Binder variants against a bacterial transposon-transfer assisting protein

The target is a bacterial transposon-transfer assisting protein: MDKFTVEEINLMCVYEGQDRTGMIADIKNVIPHIQDSDMVELAGQVLGKLETMSDAEFTEVALEATE

The starting minibinder, and first parent sequence, is: SRRREFRRRLMFLVFIAYLIAQEKSPAKRERLKKLFMKNLPVLSKMDPRIARILKRAVESDAKKVEKIIEKYAKEDDDEKIMELVEELAKLVGV

The predicted pose of the binder on its target:
Amino acid sequence: MDKFTVEEINLMCVYEGQDRTGMIADIKNVIPHIQDSDMVELAGQVLGKLETMSDAEFTEVALEATE
Amino acid sequence: SRRREFRRRLMFLVFIAYLIAQEKSPAKRERLKKLFMKNLPVLSKMDPRIARILKRAVESDAKKVEKIIEKYAKEDDDEKIMELVEELAKLVGV
């Protein structure tokens, strides 16, 4: 069972309201513009998890930003 | 480590500030601001001054904030990151 970390969920919240395919596309499009290498790594980790899950599994992910 | 977490929290908020500065849609910009504000308290507990700088930057001149953040693009050096923060501090009067 793949779980997203707090940091990964917070990044996904930037693209809240997208289906899985749309979120993948948006994150791929932003990566070339990311200035920070740790943020690029985080974005890559999110992409990897999104690409290995089904659309149904995606709908069950709770996108709630954590302080 | 705490230093690594601080850096990651800082750079995440800088990233959101950059997206806010570029966003043309008022609705998406407000959603991004809410996300920014939800993530700000963790940084504020770690460094209240830097959190205040970032909060005021998000509320200030978007074009100037965008240019400052772009100036430090691809910088992984802690010294350069602090230069970014100090330039934002000068912009917002902190």

All structures and binding effects described here are computed, not measured.

The first design carries Met11Lys and Asn39Gln and shows essentially unchanged predicted binding. In binder helix 1, Lys11 keeps methionine's packing against target Asp36 and adds salt bridges to Asp36 and Asp38, but binder Arg7 loses its bridge to Asp36. In helix 2, Gln39 trades a hydrogen bond to target Asn10 for one to the Thr66 backbone. Gains and losses may cancel, and the parent sequence stays.

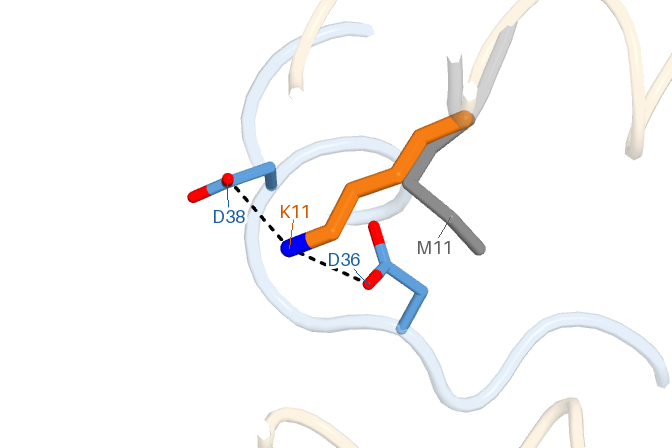
Met11Lys near target Asp36 and Asp38, with the old side chain gray, the new one orange and target residues blue. These views use one predicted model apiece and draw its polar contacts as dashes; the text follows the consensus of the predictions, so the two can differ.

Carrying Leu19Gln and Leu32Arg, the modelled complex appears about as stable as with the parent sequence. Leu19 in helix 1 only grazes target Val14 and Val30, whereas glutamine rests against them and hydrogen bonds to target Tyr15. Arg32 in helix 2 retains leucine's contact with target Val14 and bonds to its backbone. The new bonds may only repay the cost of taking polar groups out of water. Neither swap is kept.

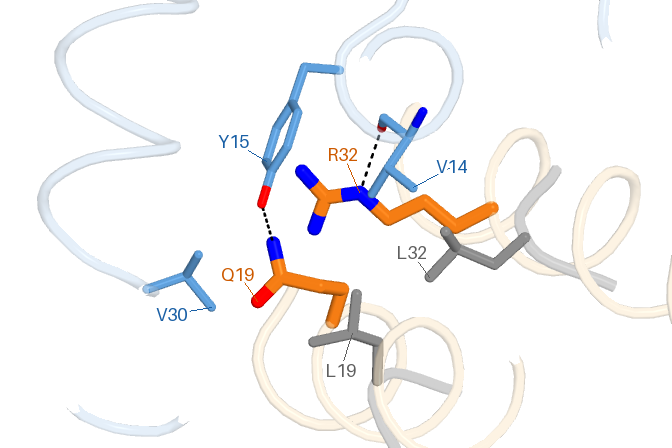
Leu19Gln and Leu32Arg with target Val14, Tyr15 and Val30.

With Arg9Lys and Leu19Val, both in helix 1, affinity is predicted to increase. Position 9 hardly reaches target Glu67 with either side chain. Val19 settles against target Val14, while binder Phe15 gains contact with target Val14 and Tyr15, and binder Tyr18 with target His33. The smaller valine may let the helix sit closer, though its effect is not isolated. This design becomes the parent sequence.

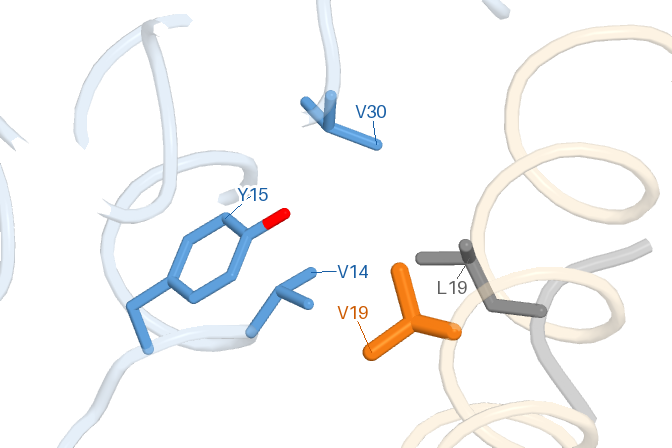
Leu19Val with target Val14, Tyr15 and Val30.

Here Ile16Leu and Val42Lys are examined. Predicted binding is enhanced by them. Position 16 in helix 1 remains at the margin of target Val14. In helix 2, Lys42 keeps valine's packing against target Glu67 and adds a backbone hydrogen bond to it. Binder Asn39 also bonds to target Asn10, and binder Lys74 meets target Gln35. A positive side chain plausibly suits the target's acidic chain end, although no salt bridge appears. Both swaps are carried forward.

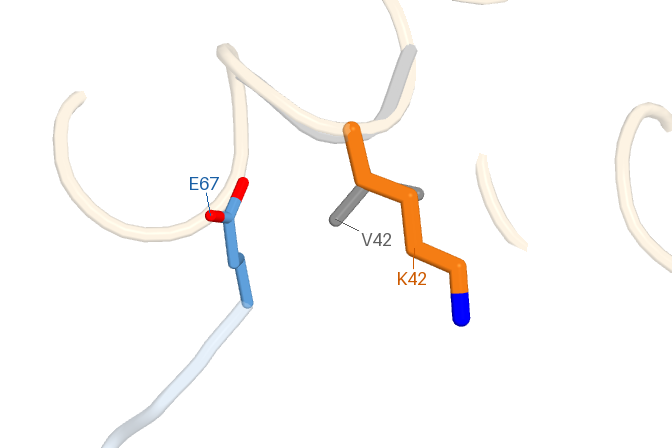
Val42Lys beside target Glu67, with the old binder laid onto the new pose.

The design with Lys38Val and Glu75His shows poorer predicted binding. Lys38 in helix 2 lies against target Ala65, while the shorter valine merely brushes Glu67. Binder loop position 75 has little contact before or after. Links from binder Arg7, Phe12 and Asn39 to target Asp38, Leu11 and Asn10, respectively, also disappear. Lysine's reach may help hold the target's tail, and the parent sequence is retained.

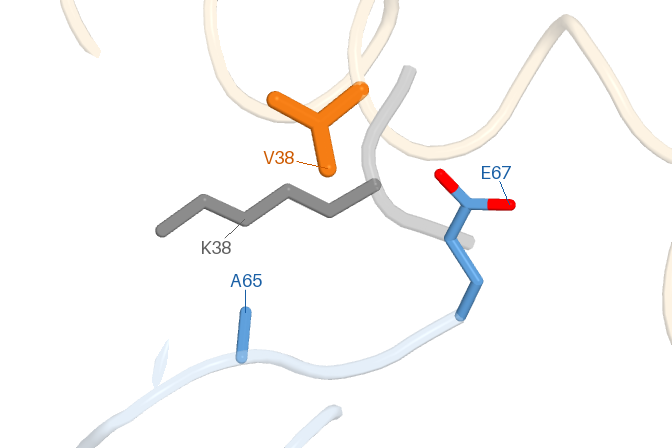
Lys38Val with target Ala65 and Glu67.

Carrying Phe12Trp and Ala73Glu, the complex is computed to be about as stable as with the parent sequence. Trp12 in helix 1 covers the same target residues as phenylalanine: Asn10, Leu11, Val14 and Met39. In the binder loop, Glu73 gives up a backbone hydrogen bond with target Gln35 and bonds to His33 instead, while binder Leu35 leaves target Cys13 and Val14. The larger ring seems tolerated without clear benefit, and neither swap is adopted.

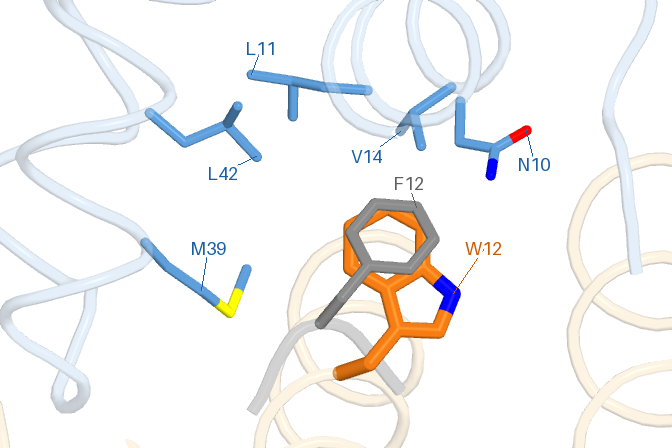
Phe12Trp with target Asn10, Leu11, Val14, Met39 and Leu42.

With Arg4Lys and Phe15Asp in helix 1, affinity is expected to decrease sharply. In the parent sequence, Arg4 forms a salt bridge with target Asp38, and Phe15 sits among target Leu11, Val14, Tyr15, Val30, Ile34 and Met39. The variant cannot be placed reliably on the target, so its contacts are unknown. Putting a short, charged aspartate into this hydrophobic patch is the likelier cause. The design is dropped.

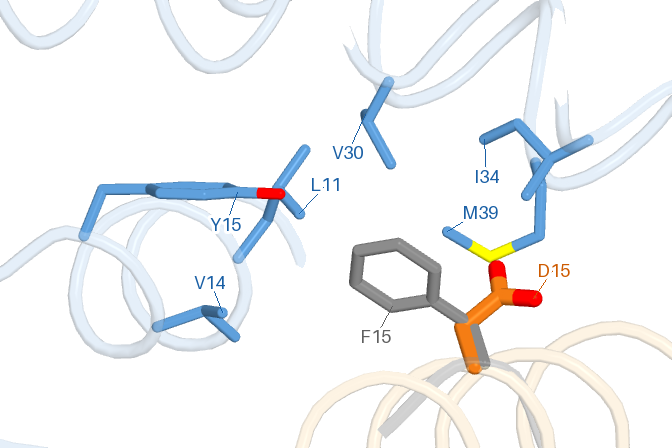
Phe15Asp laid onto the earlier design's pose, with target Leu11, Val14, Tyr15, Val30, Ile34 and Met39.

Here the swaps are Arg7Gly and Met11Arg, both in helix 1. Predicted binding is diminished. Glycine removes the salt bridges from position 7 to target Asp36 and Asp38, and may also loosen the helix. Arg11 replaces methionine's packing with a bridge to target Asp36, apparently too little to compensate. Binder Phe12 also loses target Leu11 and Met39. The parent sequence stands.

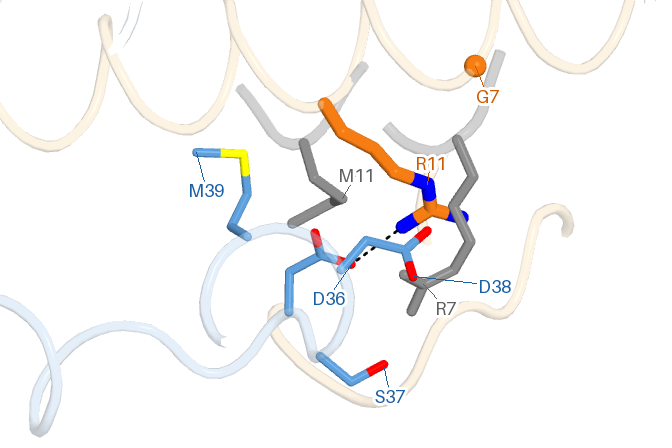
Met11Arg and Arg7Gly with target Asp36, Ser37, Asp38 and Met39.

The Met11Leu and Lys38Tyr design shows much poorer predicted binding. Leu11 touches target Asp36 as methionine does, but Tyr38 only skims target Ala65 and Glu67, giving up lysine's packing. Binder Phe12 loses target Asn10 and Leu11, and binder Arg7 its bridge to Asp38. A rigid ring may fit the target's tail less well than a flexible lysine, though either swap could contribute. Neither is kept.

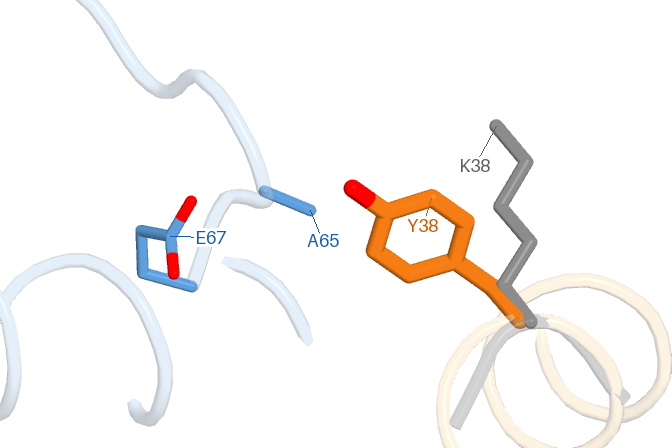
Lys38Tyr near target Ala65 and Glu67, with the old binder laid onto the new pose.

Carrying Arg4His and Phe15Ala, the modelled complex appears far less stable than with the parent sequence. No dependable bound arrangement emerges. Histidine is a poor substitute for arginine in the salt bridge to target Asp38, and alanine is too small to fill the patch around target Leu11, Val30 and Ile34. Since alanine adds no charge, losing the ring may be damaging in itself, although position 4 changes too. The design is set aside.

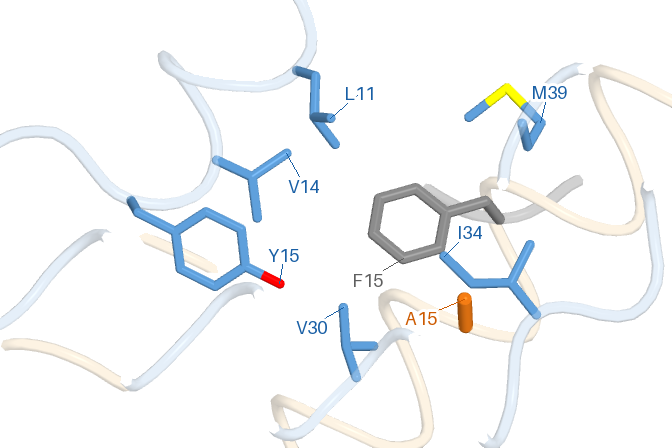
Phe15Ala with target Leu11, Val14, Tyr15, Val30, Ile34 and Met39.

With Arg31Asn and Asn39Asp in helix 2, affinity is predicted to decrease. Arg31 hydrogen bonds to the backbone of target Cys13 and Val14 and pairs with Glu16, while binder Asn39 bonds to target Asn10. Neither replacement holds a lasting contact. Asparagine lacks arginine's length and charge, and aspartate lacks an amide's donor group, which probably explains the losses against this acidic target. The parent sequence is unchanged.

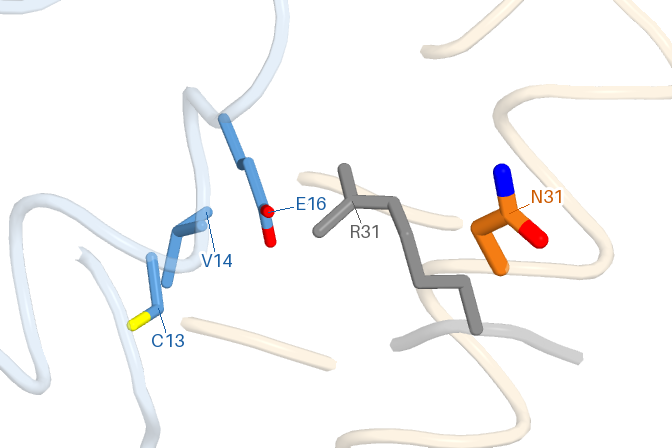
Arg31Asn with target Cys13, Val14 and Glu16.

Here Phe15Tyr and Ser44Ala are examined. Computed binding is enhanced by them. Binder Tyr15 keeps phenylalanine's packing, except against target Val14, and adds a hydrogen bond to the target's own Tyr15. Binder Tyr18 and Val19 gain contact with target Val30, and binder Ile69 with target Ile34. Position 44 in helix 2 makes no lasting contact either way, so the likelier contributor is the ring that both fills the patch and offers a hydroxyl. This design becomes the parent sequence.

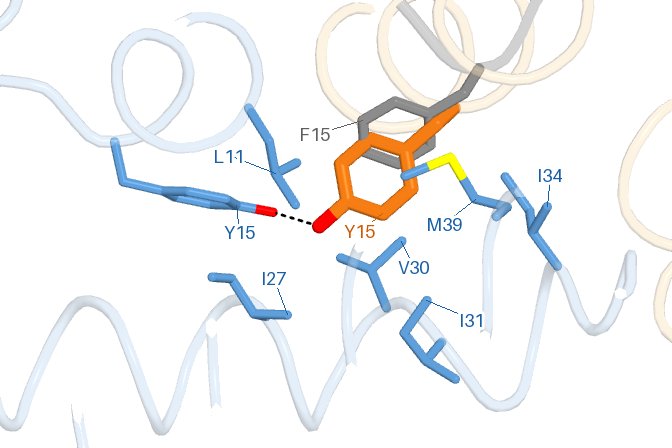
Phe15Tyr with target Leu11, Tyr15, Ile27, Val30, Ile31, Ile34 and Met39.

The design with Arg7His and Leu16Asp shows much poorer predicted binding. Its position on the target is too uncertain to give contacts. In the parent sequence, Arg7 bridges to target Asp36 and Asp38, and Leu16 now rests on target Val14. A mostly neutral histidine would weaken the charge pairing, while aspartate would put a charge against a nonpolar surface. Either could be responsible, and both are discarded.

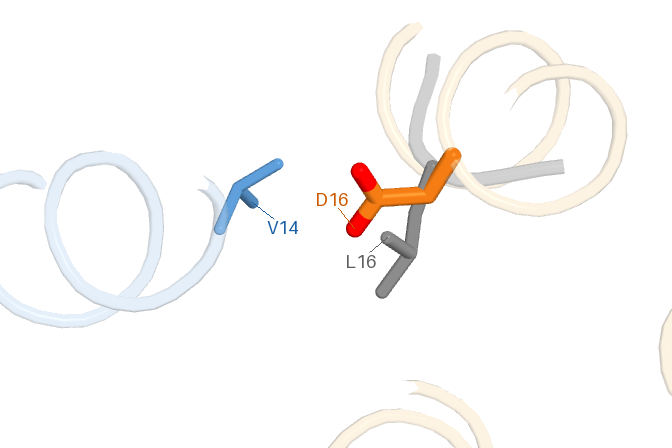
Leu16Asp laid onto the earlier design's pose, beside target Val14.

Carrying Lys42Val and Asp76Asn, the modelled complex appears far less stable than with the parent sequence. The contacts do not explain this well. Val42 lies against target Glu67, which lysine now only grazes, and Asn76 in the binder loop keeps contact with target Asp36 and Ser37 while adding a bond to the Ser37 backbone. Binder Glu70 does lose its hydrogen bond to target His33, and removing positive charge near Glu67 may matter. Neither swap goes forward.

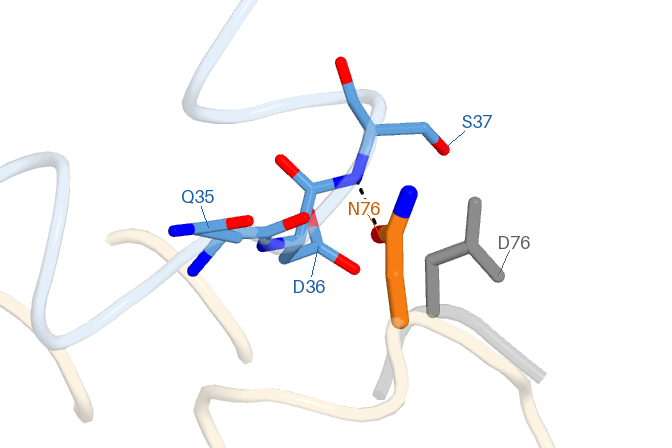
Asp76Asn with target Gln35, Asp36 and Ser37.

With Phe12Val and Tyr15Met, affinity is expected to fall steeply. No trustworthy model of the complex results. In the parent sequence, Phe12 covers target Asn10, Leu11 and Val14, and binder Tyr15 fills the adjoining patch. Both replacements are hydrophobic, suggesting that this surface also needs ring size, shape or the tyrosine hydroxyl, though the two positions cannot be separated. The parent sequence stays.

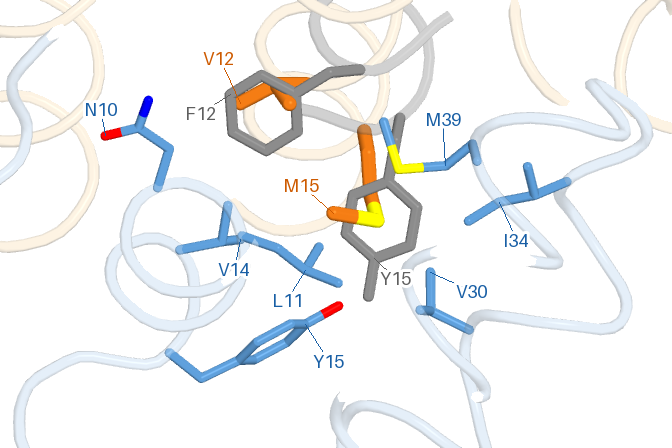
Tyr15Met and Phe12Val with target Asn10, Leu11, Val14, Tyr15, Val30, Ile34 and Met39.

Here the swaps are Val19Ser and Lys38Ala. Predicted binding is greatly diminished. The small, polar Ser19 loses valine's hold on target Val14 and Val30, and Ala38 loses lysine's packing and backbone hydrogen bond at target Ala65. Binder Leu16 also leaves target Val14, and binder Tyr18 loses Val30 and its bond to His33. Trimming both side chains probably loosens the fit of both helices. The design is not kept.

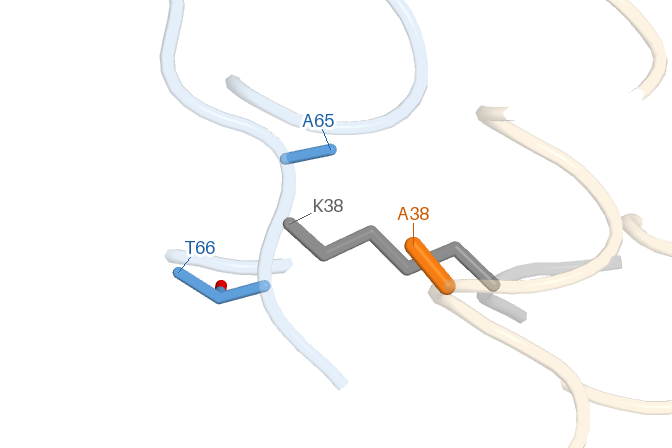
Lys38Ala with target Ala65 and Thr66.

The Met11Lys and Tyr15Phe design shows much poorer predicted binding. Phe15 loses the hydrogen bond and packing with target Tyr15. Lys11 again bridges to target Asp36 and Asp38, but binder Arg4 loses its bridges to Asp38 and Glu41, and binder Arg7 its bridge to Asp36. Lysine thus seems to compete with the arginines. Because it was tolerated alongside Asn39Gln, the missing hydroxyl probably contributes to the drop. Neither swap is adopted.

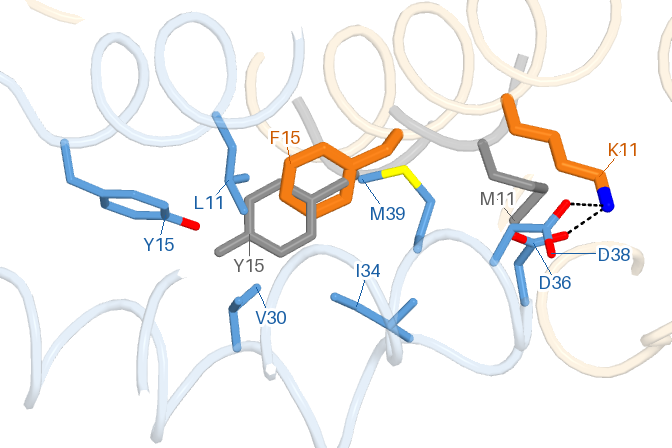
Tyr15Phe and Met11Lys with target Leu11, Tyr15, Val30, Ile34, Asp36, Asp38 and Met39.

The best design overall carries Arg9Lys, Phe15Tyr, Ile16Leu, Leu19Val, Val42Lys and Ser44Ala. It is predicted to bind far better than the start, and its interface is modelled with confidence.

Its sequence is: SRRREFRRKLMFLVYLAYVIAQEKSPAKRERLKKLFMKNLPKLAKMDPRIARILKRAVESDAKKVEKIIEKYAKEDDDEKIMELVEELAKLVGV

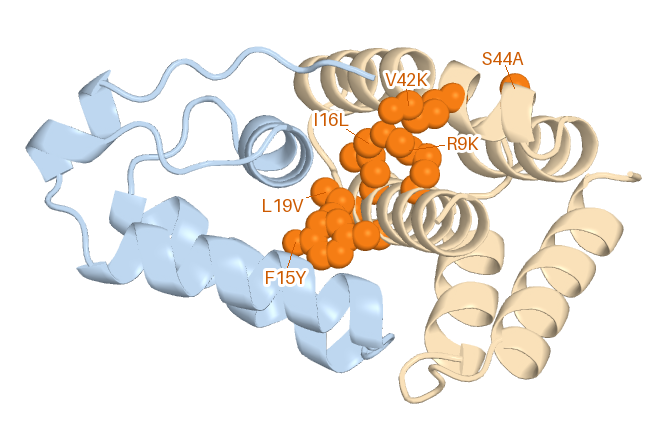
The whole final complex, with the target pale blue, the binder pale orange and side chains that differ from the start as orange spheres.

The predictions favor a binder with an aromatic center on helix 1, facing the target's hydrophobic patch of Leu11, Val14, Tyr15, Val30, Ile34 and Met39. Binder position 15 does best as tyrosine, which packs there and hydrogen bonds to target Tyr15, while position 12 accepts phenylalanine or tryptophan. Beside them, the favored design has nonpolar Leu16 and Val19 against target Val14, and Tyr18 against target His33. Because the swaps come in pairs, each single-position preference is an inference.

Around that center, the predictions favor long, positive side chains: binder Arg4 and Arg7 toward the target's cluster of Asp36, Asp38 and Glu41, Arg31 toward target Glu16 and the nearby backbone, and Lys38 and Lys42 along the target's tail. Binder Asn39 supplies a neutral amide for target Asn10. They disfavor removing the central rings, placing aspartate at binder positions 15, 16 or 39, shrinking position 19 to serine, and exchanging the basic residues for neutral ones. Extra positive charge at position 11 brings no predicted gain in any pairing tried, so a new salt bridge is best judged together with those it may displace.